Student: The target is the thiosulfate sulfurtransferase GlpE from Usitatibacter: MANAPVVREIPATELKAMFDRGETFELIDVRTRAERSIAEIHGSRLLDQGSYDALTQLDHDTPLVFTCHHGERSRQAAQHFAQLGFENVSNVSDGIDGWSLSVDPGVRRY

The starting binder is a nanobody: QVQLQESGGGLVQAGSSLRLACAATGSTFTFTYMGWYRQAPGKQRGMVAIIANGGGAFYADSVKGRFTISRDNAKNTVYLQMNSLKPEDTATYYCHADGERGDLQGLIDIEYWGQGTQVTVSS

The two are predicted to dock like this:
Amino acid sequence: MANAPVVREIPATELKAMFDRGETFELIDVRTRAERSIAEIHGSRLLDQGSYDALTQLDHDTPLVFTCHHGERSRQAAQHFAQLGFENVSNVSDGIDGWSLSVDPGVRRY
Amino acid sequence: QVQLQESGGGLVQAGSSLRLACAATGSTFTFTYMGWYRQAPGKQRGMVAIIANGGGAFYADSVKGRFTISRDNAKNTVYLQMNSLKPEDTATYYCHADGERGDLQGLIDIEYWGQGTQVTVSS
Repeated sequence: MANAPVVREIPATELKAMFDRGETFELIDVRTRAERSIAEIHGSRLLDQGSYDALTQLDHDTPLVFTCHHGERSRQAAQHFAQLGFENVSNVSDGIDGWSLSVDPGVRRY
Repeated sequence: QVQLQESGGGLVQAGSSLRLACAATGSTFTFTYMGWYRQAPGKQRGMVAIIANGGGAFYADSVKGRFTISRDNAKNTVYLQMNSLKPEDTATYYCHADGERGDLQGLIDIEYWGQGTQVTVSS
């Protein structure tokens, strides 16, 4: 039985809980360099050609979590990696904006 | 093709002012963000200031109160007014703009960089 690619939608508060539990995953920032210069979630890496190449070489059971400003751009990236065969893919549905509002008010909103 | 051209760099004494400009040519759209990054020898390139097309500006802590970013959307040009310059501001200053979504199969925005302009502040 073939499994359909599944992207889990999680709020920023679940991302925080994943960090607090010490879970191992790749956190991928699907924003622009300018946006990342304004604010970032600690432990995230920007999606660019180099990080894309590195991520696609990972074992497909590697947990991947995608985030952007509000969750829409990162959903597209998450779906892309799920299509490539990654089995554990999540999208932060409220993005860094939700992170700032619900997790870390020290992270600047824009 | 989109090109960014910086101007306004130079050698100045500490306490002096300079104004950098960066003009974008070859674009038919207004960039969402334009800005300035700098790189000193042996250091990584870091944000100095960025400005949204609506005027919202963000600054590195080290330049707040001394530097002012502005943009003229009609000319696709961004400016950096640098006052009270210090020797630690010595760097190559690079103009940067976020373009349209198009890189990595549309997953990310295309970014553009200028060739850089040198600012040297002597004590």

How does it sit?

Tutor: Its CDR3 lies across target Thr32, Arg33, Leu47 to Gln49 and Tyr52, reaching the helix bearing Arg73, Ala77 and His80. CDR1, CDR2 and framework residues cover target Ala34, Ser37 and Ile38. Numbering runs sequentially along each chain, without an antibody scheme. All structures and binding changes here are computed, not measured.

Student: What is the verdict on the first trial, D98L?

Tutor: Binder Asp98, in CDR3, hydrogen-bonds to target Thr32. The replacement is predicted to be strongly detrimental, so the starting design stays. Leucine touches target Thr32 and Glu35 but cannot make that bond, which probably helps seat the loop.

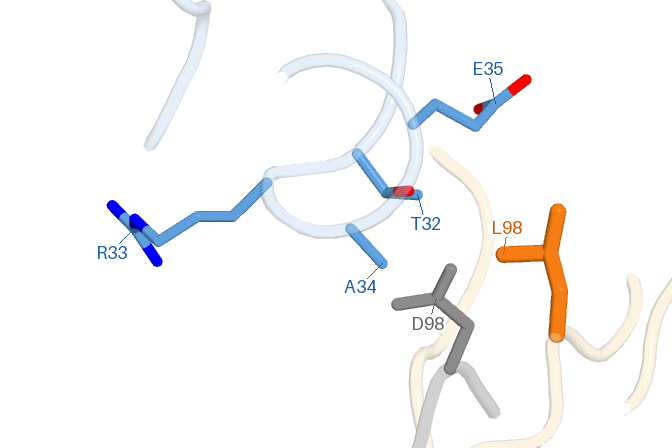
D98L beside target Thr32, Arg33, Ala34 and Glu35, with the old side chain gray, the new orange and target residues blue. Throughout, dashed lines are the polar contacts of just the one model drawn; a bond that most other predictions lack is treated as absent in the text.

Student: Do F58Y, D98Y and L104M make the modelled association less stable?

Tutor: Besides Asp98, these replace CDR2's Phe58, against target Ile38, Arg108 and Tyr110, and CDR3's Leu104, against target Asp48, Gln49 and Tyr52. Yes, predicted stability falls sharply, and they are dropped. Binder Tyr98 hydrogen-bonds to target Glu35 instead of Thr32. Losing aspartate may again matter, though no edit is isolated.

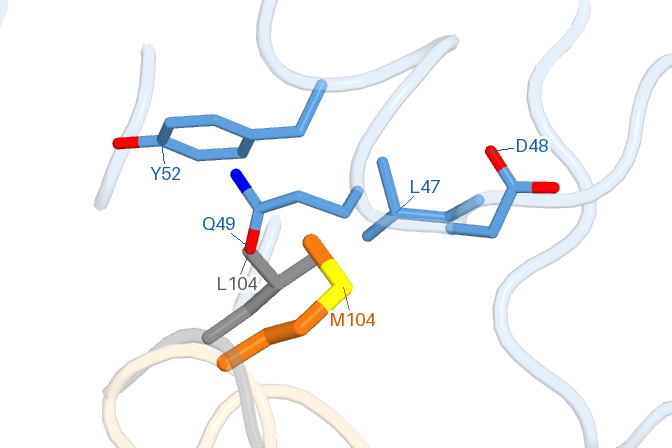
L104M with target Leu47, Asp48, Gln49 and Tyr52.

Student: Would switching to the T32D variant improve our hit?

Tutor: The binder's own Thr32, in CDR1, has no lasting target contact. Yes, an improvement is predicted, making this the best design so far. Asp32 makes no steady contact either, but binder Asp98 gains a hydrogen bond to the backbone of target Ala34, suggesting an indirect effect.

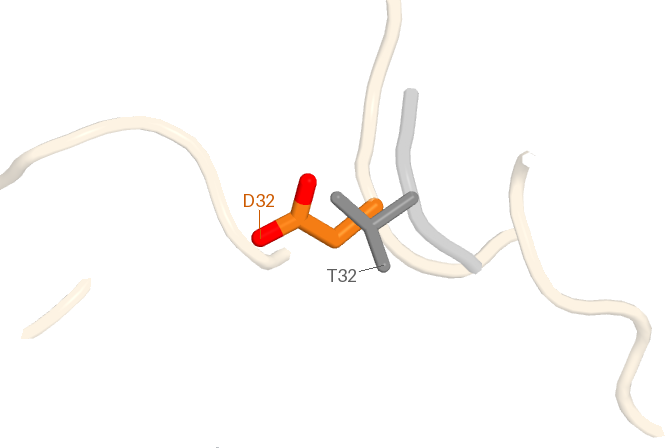
T32D, with no target residue near enough to draw.

Student: If the binder also carried G99R, I108V and E111T, would binding be expected to strengthen?

Tutor: In CDR3, Gly99 grazes target Thr32, Ile108 rests on target Leu47 and Asp48, and Glu111 forms a salt bridge with target Arg33. No, predicted binding weakens greatly, so none is kept. Valine preserves its contacts, but threonine hardly reaches Arg33. The lost charge pair is one plausible cause.

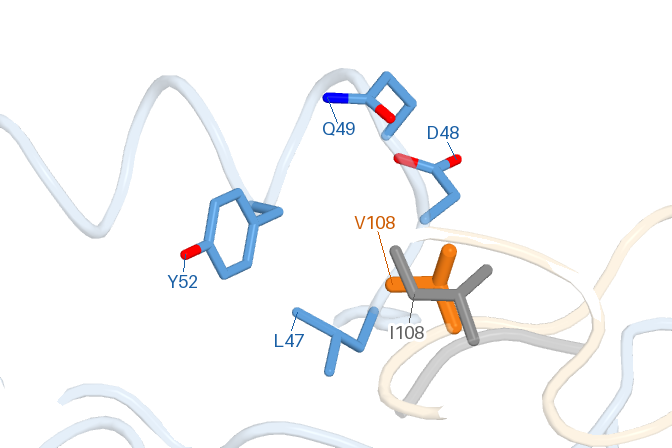
I108V with target Leu47, Asp48, Gln49 and Tyr52.

Student: How does a variant with F58N, H96K and G99P compare?

Tutor: Binder Phe58 covers target Ile38, Arg108 and Tyr110, while CDR3's His96 skims target Arg33 and Ala34, and Gly99 skims target Thr32. It probably falls far short of the best design so far and is discarded. No reliable pose emerges, so contacts cannot explain why.

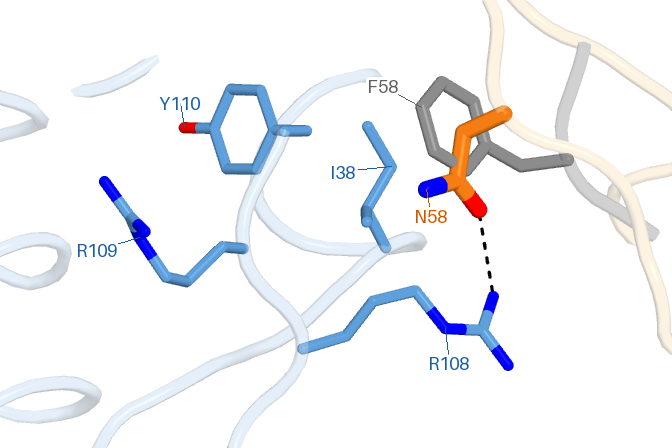
F58N with target Ile38, Arg108, Arg109 and Tyr110.

Student: Does G99N improve predicted binding, or is it a liability?

Tutor: The glycine only brushes target Thr32. Neither: the prediction is neutral, and glycine stays. Asparagine has similarly little contact. Binder Glu100 gains a salt bridge to target Arg73, without evident benefit.

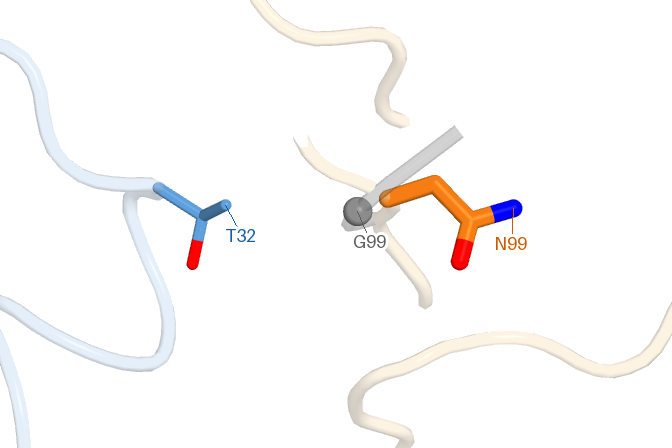
G99N beside target Thr32.

Student: What is the verdict on Y33F, Y59E and D98S?

Tutor: CDR1's Tyr33 lies against target Ala34 and Glu35, and CDR2's Tyr59 just reaches target Arg108. Binder Asp98 now bonds to target Thr32 and the backbone of Arg33 and Ala34. The set is predicted to be highly detrimental and is dropped. Phenylalanine adds contact with target Ile38, but serine loses aspartate's hydrogen bonds, a likely cost.

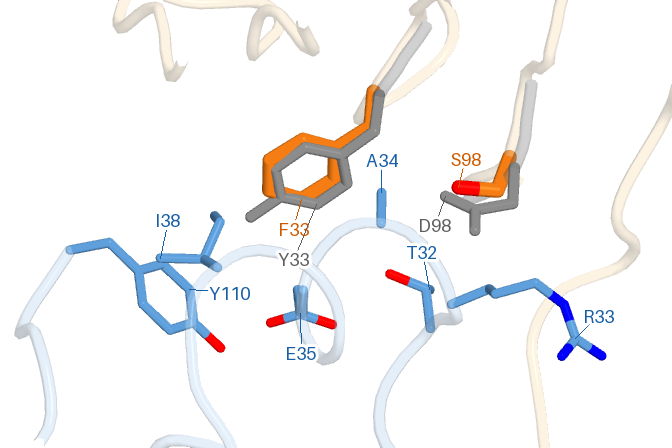
Y33F and D98S with target Thr32 to Glu35, Ile38 and Tyr110.

Student: Do F58Y, G106V and D109F destabilize the computed complex?

Tutor: Binder Phe58 meets target Ile38, Arg108 and Tyr110; in CDR3, Gly106 has no steady partner and Asp109 touches target Thr32. No, the modelled association becomes more stable, and all three carry forward. Binder Tyr58 loses the Arg108 contact, Val106 remains unengaged, and Phe109 spreads over target Thr32, Arg33, Leu46 and Asp48. Broader packing and less negative charge near Asp48 may help, though the credit cannot be divided.

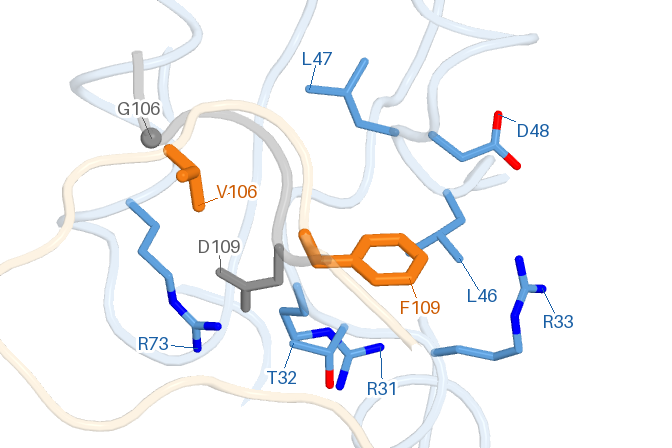
D109F and G106V with target Arg31 to Arg33, Leu46 to Asp48 and Arg73.

Student: Would adopting Q105G improve our hit?

Tutor: CDR3's Gln105 makes no persistent target contact. No, the prediction is a lateral change, so glutamine remains. Glycine makes none either, which probably explains the indifference.

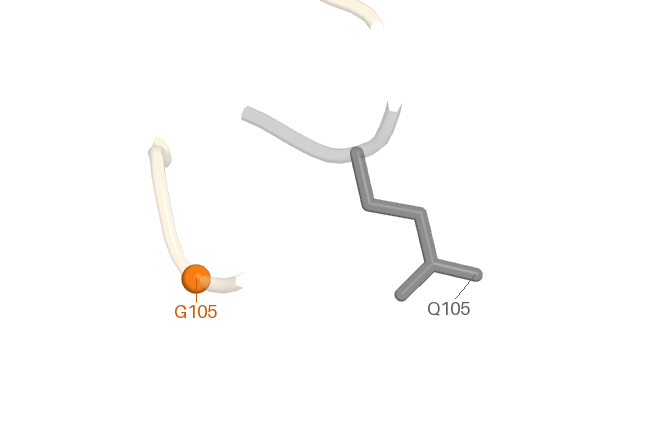
Q105G, with the old binder overlaid on the new pose and no target residue close enough to draw.

Student: With I108L, would modelled binding get stronger?

Tutor: Binder Ile108 now sits against target Asp48, Gln49 and Tyr52. No, predicted binding stays about the same, and isoleucine is retained. Leucine touches target Leu47, Asp48 and Gln49, so this surface seems to accept either hydrophobic shape.

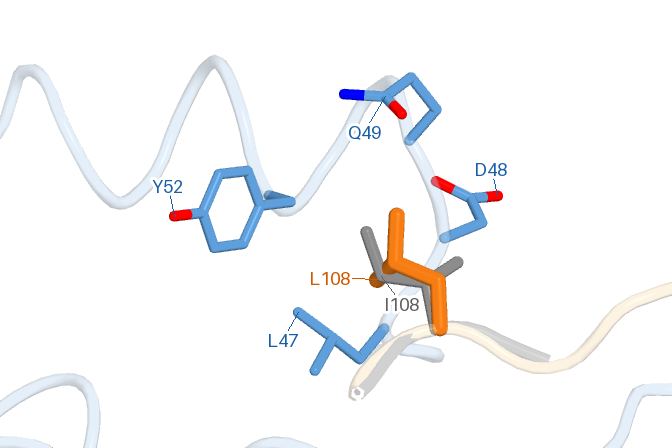
I108L with target Leu47, Asp48, Gln49 and Tyr52.

Student: How does E111D measure up against the best design so far?

Tutor: Binder Glu111 pairs with target Arg33. The variant probably underperforms, so glutamate stays. Aspartate keeps the salt bridge, but binder Phe109 loses contact with Arg33, and Asp98 loses its bond to that residue's backbone. The shorter side chain may preserve the pairing at its neighbours' expense.

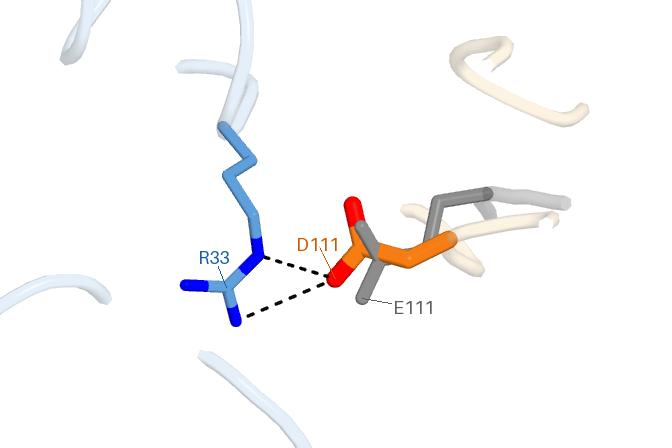
E111D beside target Arg33.

Student: Are E100Q, D103Y and F109A a help or a liability?

Tutor: CDR3's Glu100 and Asp103 lack steady contacts, while Phe109 covers target Thr32, Arg33, Leu46 and Asp48. Together they improve predicted binding and carry forward. Binder Gln100 hydrogen-bonds to target Arg73 and the backbone of Val30 and Arg31. Binder Tyr103 lies on target Gln49 and Tyr52, and Ala109 forms a backbone-to-backbone hydrogen bond with target Leu47. The loop apparently resettles, perhaps helped by shedding bulk and two unpaired charges.

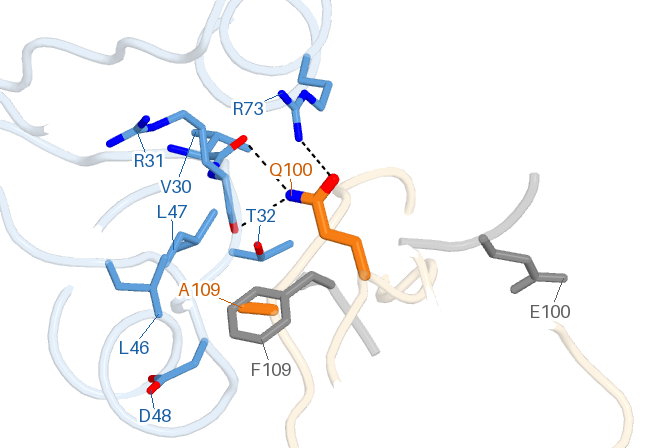
F109A and E100Q with target Val30 to Thr32, Leu46 to Asp48 and Arg73.

Student: Your verdict on Y58Q, Q100M and E111W?

Tutor: Binder Tyr58 touches target Ile38 and Tyr110, Gln100 makes those new hydrogen bonds, and Glu111 pairs with target Arg33. The prediction is neutral, so none is adopted. Glutamine keeps tyrosine's contacts, methionine lies along target Val30 to Thr32, and tryptophan covers target Arg33, Leu46 and Asp48. Packing may offset the lost polar bonds, as may a new salt bridge from binder Asp61 to target Arg108.

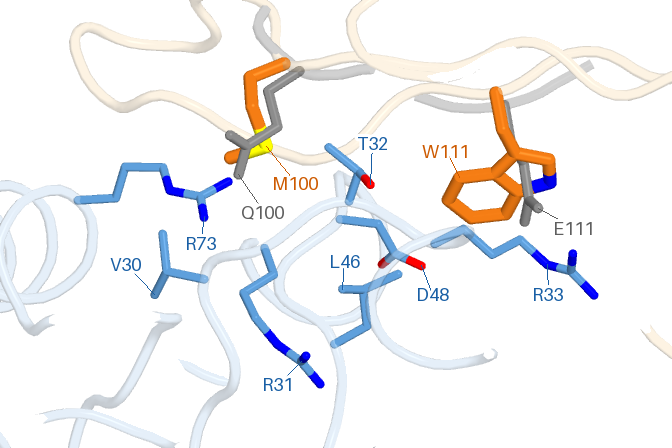
Q100M and E111W with target Val30 to Arg33, Leu46, Asp48 and Arg73.

Student: Do V106P, L107H and I108L make the modelled complex less stable?

Tutor: Binder Val106 now rests on target Ala77 and His80, Leu107 on target Arg73, and Ile108 on target Leu47 to Gln49. Yes, computed stability drops, and they are set aside. Proline leaves the helix, histidine takes over its contacts, and binder Gln100 loses its bonds to the target backbone. That suggests a shifted loop; I108L alone appears harmless in the earlier design.

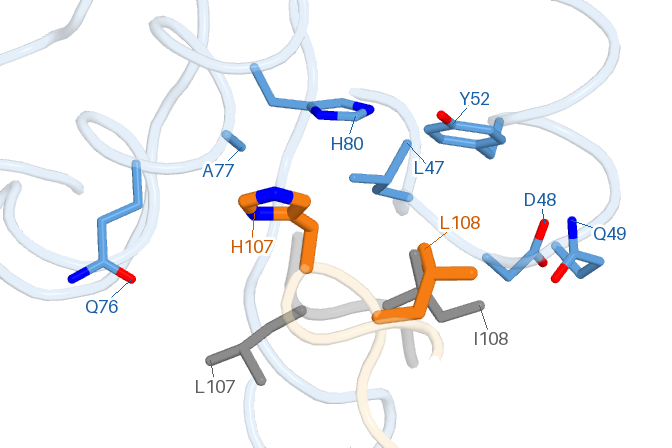
I108L and L107H with target Leu47 to Gln49, Tyr52, Gln76, Ala77 and His80.

Student: Would moving to Y33M, Y58L and A109E improve our hit?

Tutor: Binder Tyr33 contacts target Ala34 and Glu35, Tyr58 contacts target Ile38 and Tyr110, and Ala109 lies along target Leu46 and Leu47. No, a large setback is predicted, so nothing changes. Methionine keeps only Ala34, and leucine loses steady contact. Glutamate gains a salt bridge to target Arg33 but approaches the negative Asp48. Lost aromatic packing and repulsion could both contribute.

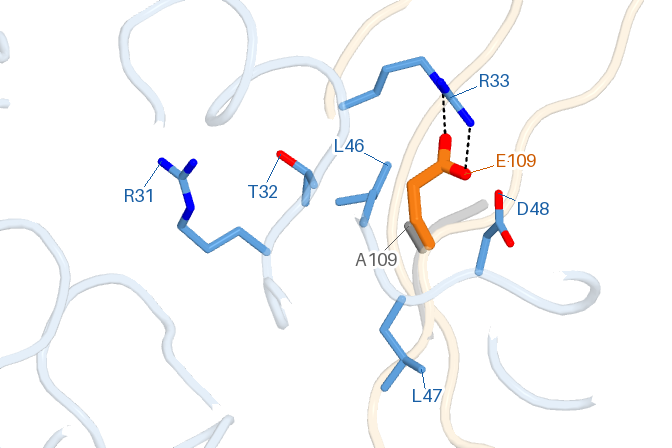
A109E with target Arg31 to Arg33 and Leu46 to Asp48.

Student: If the binder carried D98T, L104P and L107I, would its predicted binding get stronger?

Tutor: Binder Asp98 bonds to target Thr32 through Ala34, Leu104 touches target Tyr52 and bonds through its backbone to His80, and Leu107 meets target Arg73. No, binding is expected to weaken, and the set is dropped. Threonine merely touches Ala34, proline disengages, and isoleucine adds target Val30. The missing hydrogen bonds probably outweigh that gain.

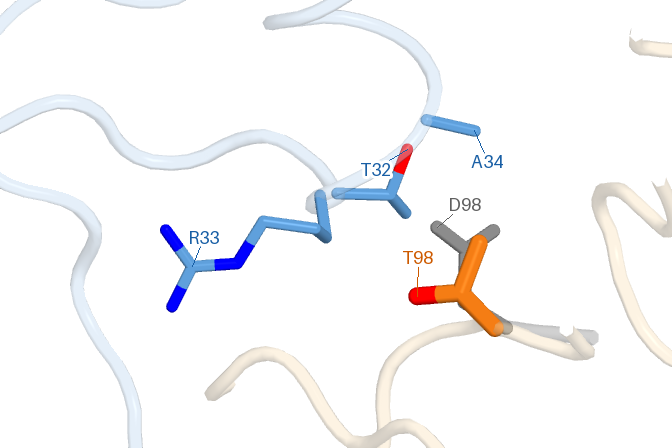
D98T with target Thr32, Arg33 and Ala34.

Student: How do you evaluate Y33F, L104N and E111Y?

Tutor: Binder Tyr33 meets target Ala34 and Glu35, Leu104 meets target Tyr52 and His80, and Glu111 pairs with target Arg33. The variant probably matches the best design so far, which stays. Phenylalanine preserves the ring's contacts and asparagine keeps Tyr52. Binder Tyr111 covers target Arg33 and Leu46 and hydrogen-bonds to Asp48, possibly compensating for the lost salt bridge.

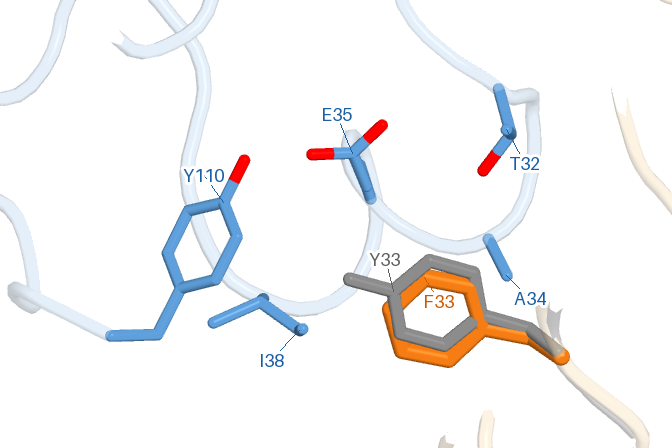
Y33F with target Thr32, Ala34, Glu35, Ile38 and Tyr110.

Student: Does Y103R help computed binding or hurt it?

Tutor: Binder Tyr103 leans on target Gln49 and Tyr52. Neither, by prediction, so tyrosine stays. Arginine retains only the Tyr52 contact, where its long side chain may substitute adequately for a ring.

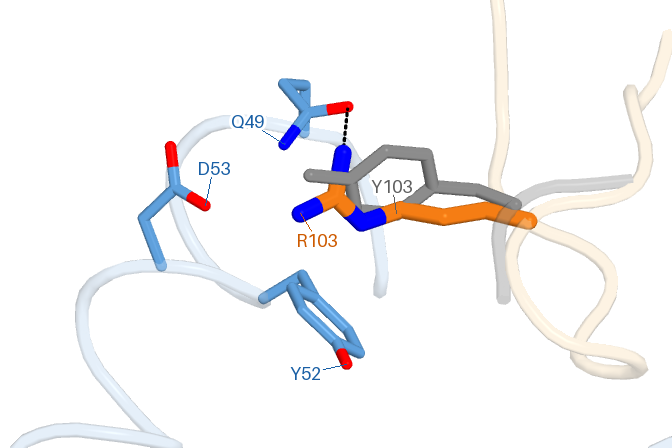
Y103R with target Gln49, Tyr52 and Asp53.

Student: What is the verdict on Q100L, R101G and I108V?

Tutor: Binder Gln100 bonds to target Val30, Arg31 and Arg73, neighbouring Arg101 bonds to target Gln49, and Ile108 covers target Leu47 to Gln49. The predicted effect is neutral, and none is kept. Leucine rests against target Thr32 and Arg73, glycine disengages, and valine loses Gln49. A new hydrogen bond from binder Tyr103 to target Asp53 may partly compensate.

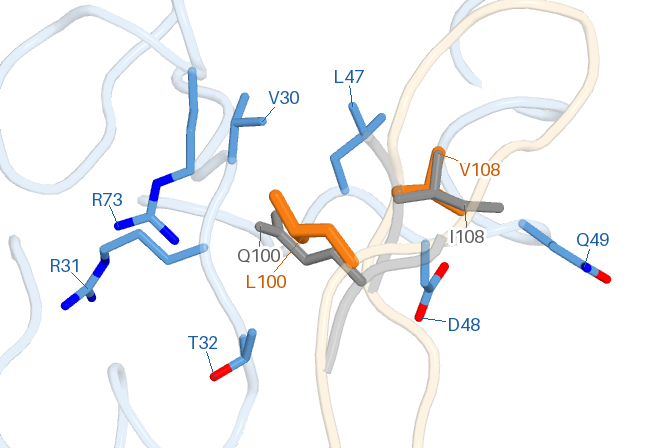
Q100L and I108V with target Val30 to Thr32, Leu47 to Gln49 and Arg73.

Student: Which design is best overall?

Tutor: The one carrying T32D, F58Y, E100Q, D103Y, G106V and D109A, the last by way of phenylalanine. It is predicted to bind far better than the start, with a confidently modelled interface: QVQLQESGGGLVQAGSSLRLACAATGSTFTFDYMGWYRQAPGKQRGMVAIIANGGGAYYADSVKGRFTISRDNAKNTVYLQMNSLKPEDTATYYCHADGQRGYLQVLIAIEYWGQGTQVTVSS

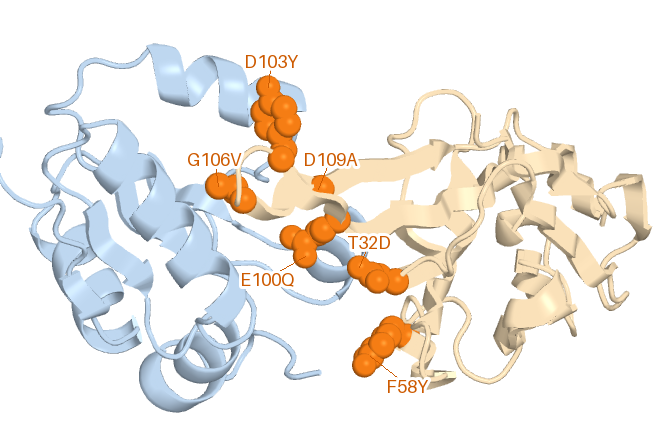
The final complex, with the target pale blue, the binder pale orange and side chains that differ from the start as orange spheres.

Student: So what does this target want from a binder?

Tutor: The predictions favor aspartate at binder position 98, hydrogen-bonding to target Thr32 and the backbone of Arg33 and Ala34. Every variant replacing it fares worse, although only leucine is tested alone. They also favor aspartate at binder 32, apparently indirectly, and an aromatic ring at binder 33 over target Ala34 and Glu35. Binder 58 should reach target Ile38 and Tyr110, as phenylalanine, tyrosine and glutamine can.

Along CDR3, the favored combination has an uncharged residue at 100, tyrosine or arginine at 103 against target Tyr52, and aliphatic side chains at 106 to 108 over the target's Arg73 helix and Leu47 loop. Alanine at 109 lies alongside that loop, backbone to backbone. Position 111 should reach target Arg33 with glutamate or, judging from combined replacements, a large aromatic.

The predictions argue against shortening binder Glu111. More tentatively, since these come with other edits, they discourage prolines in CDR3, negative charge at binder 109 beside target Asp48, and giving up the rings at binder 33 and 58 together.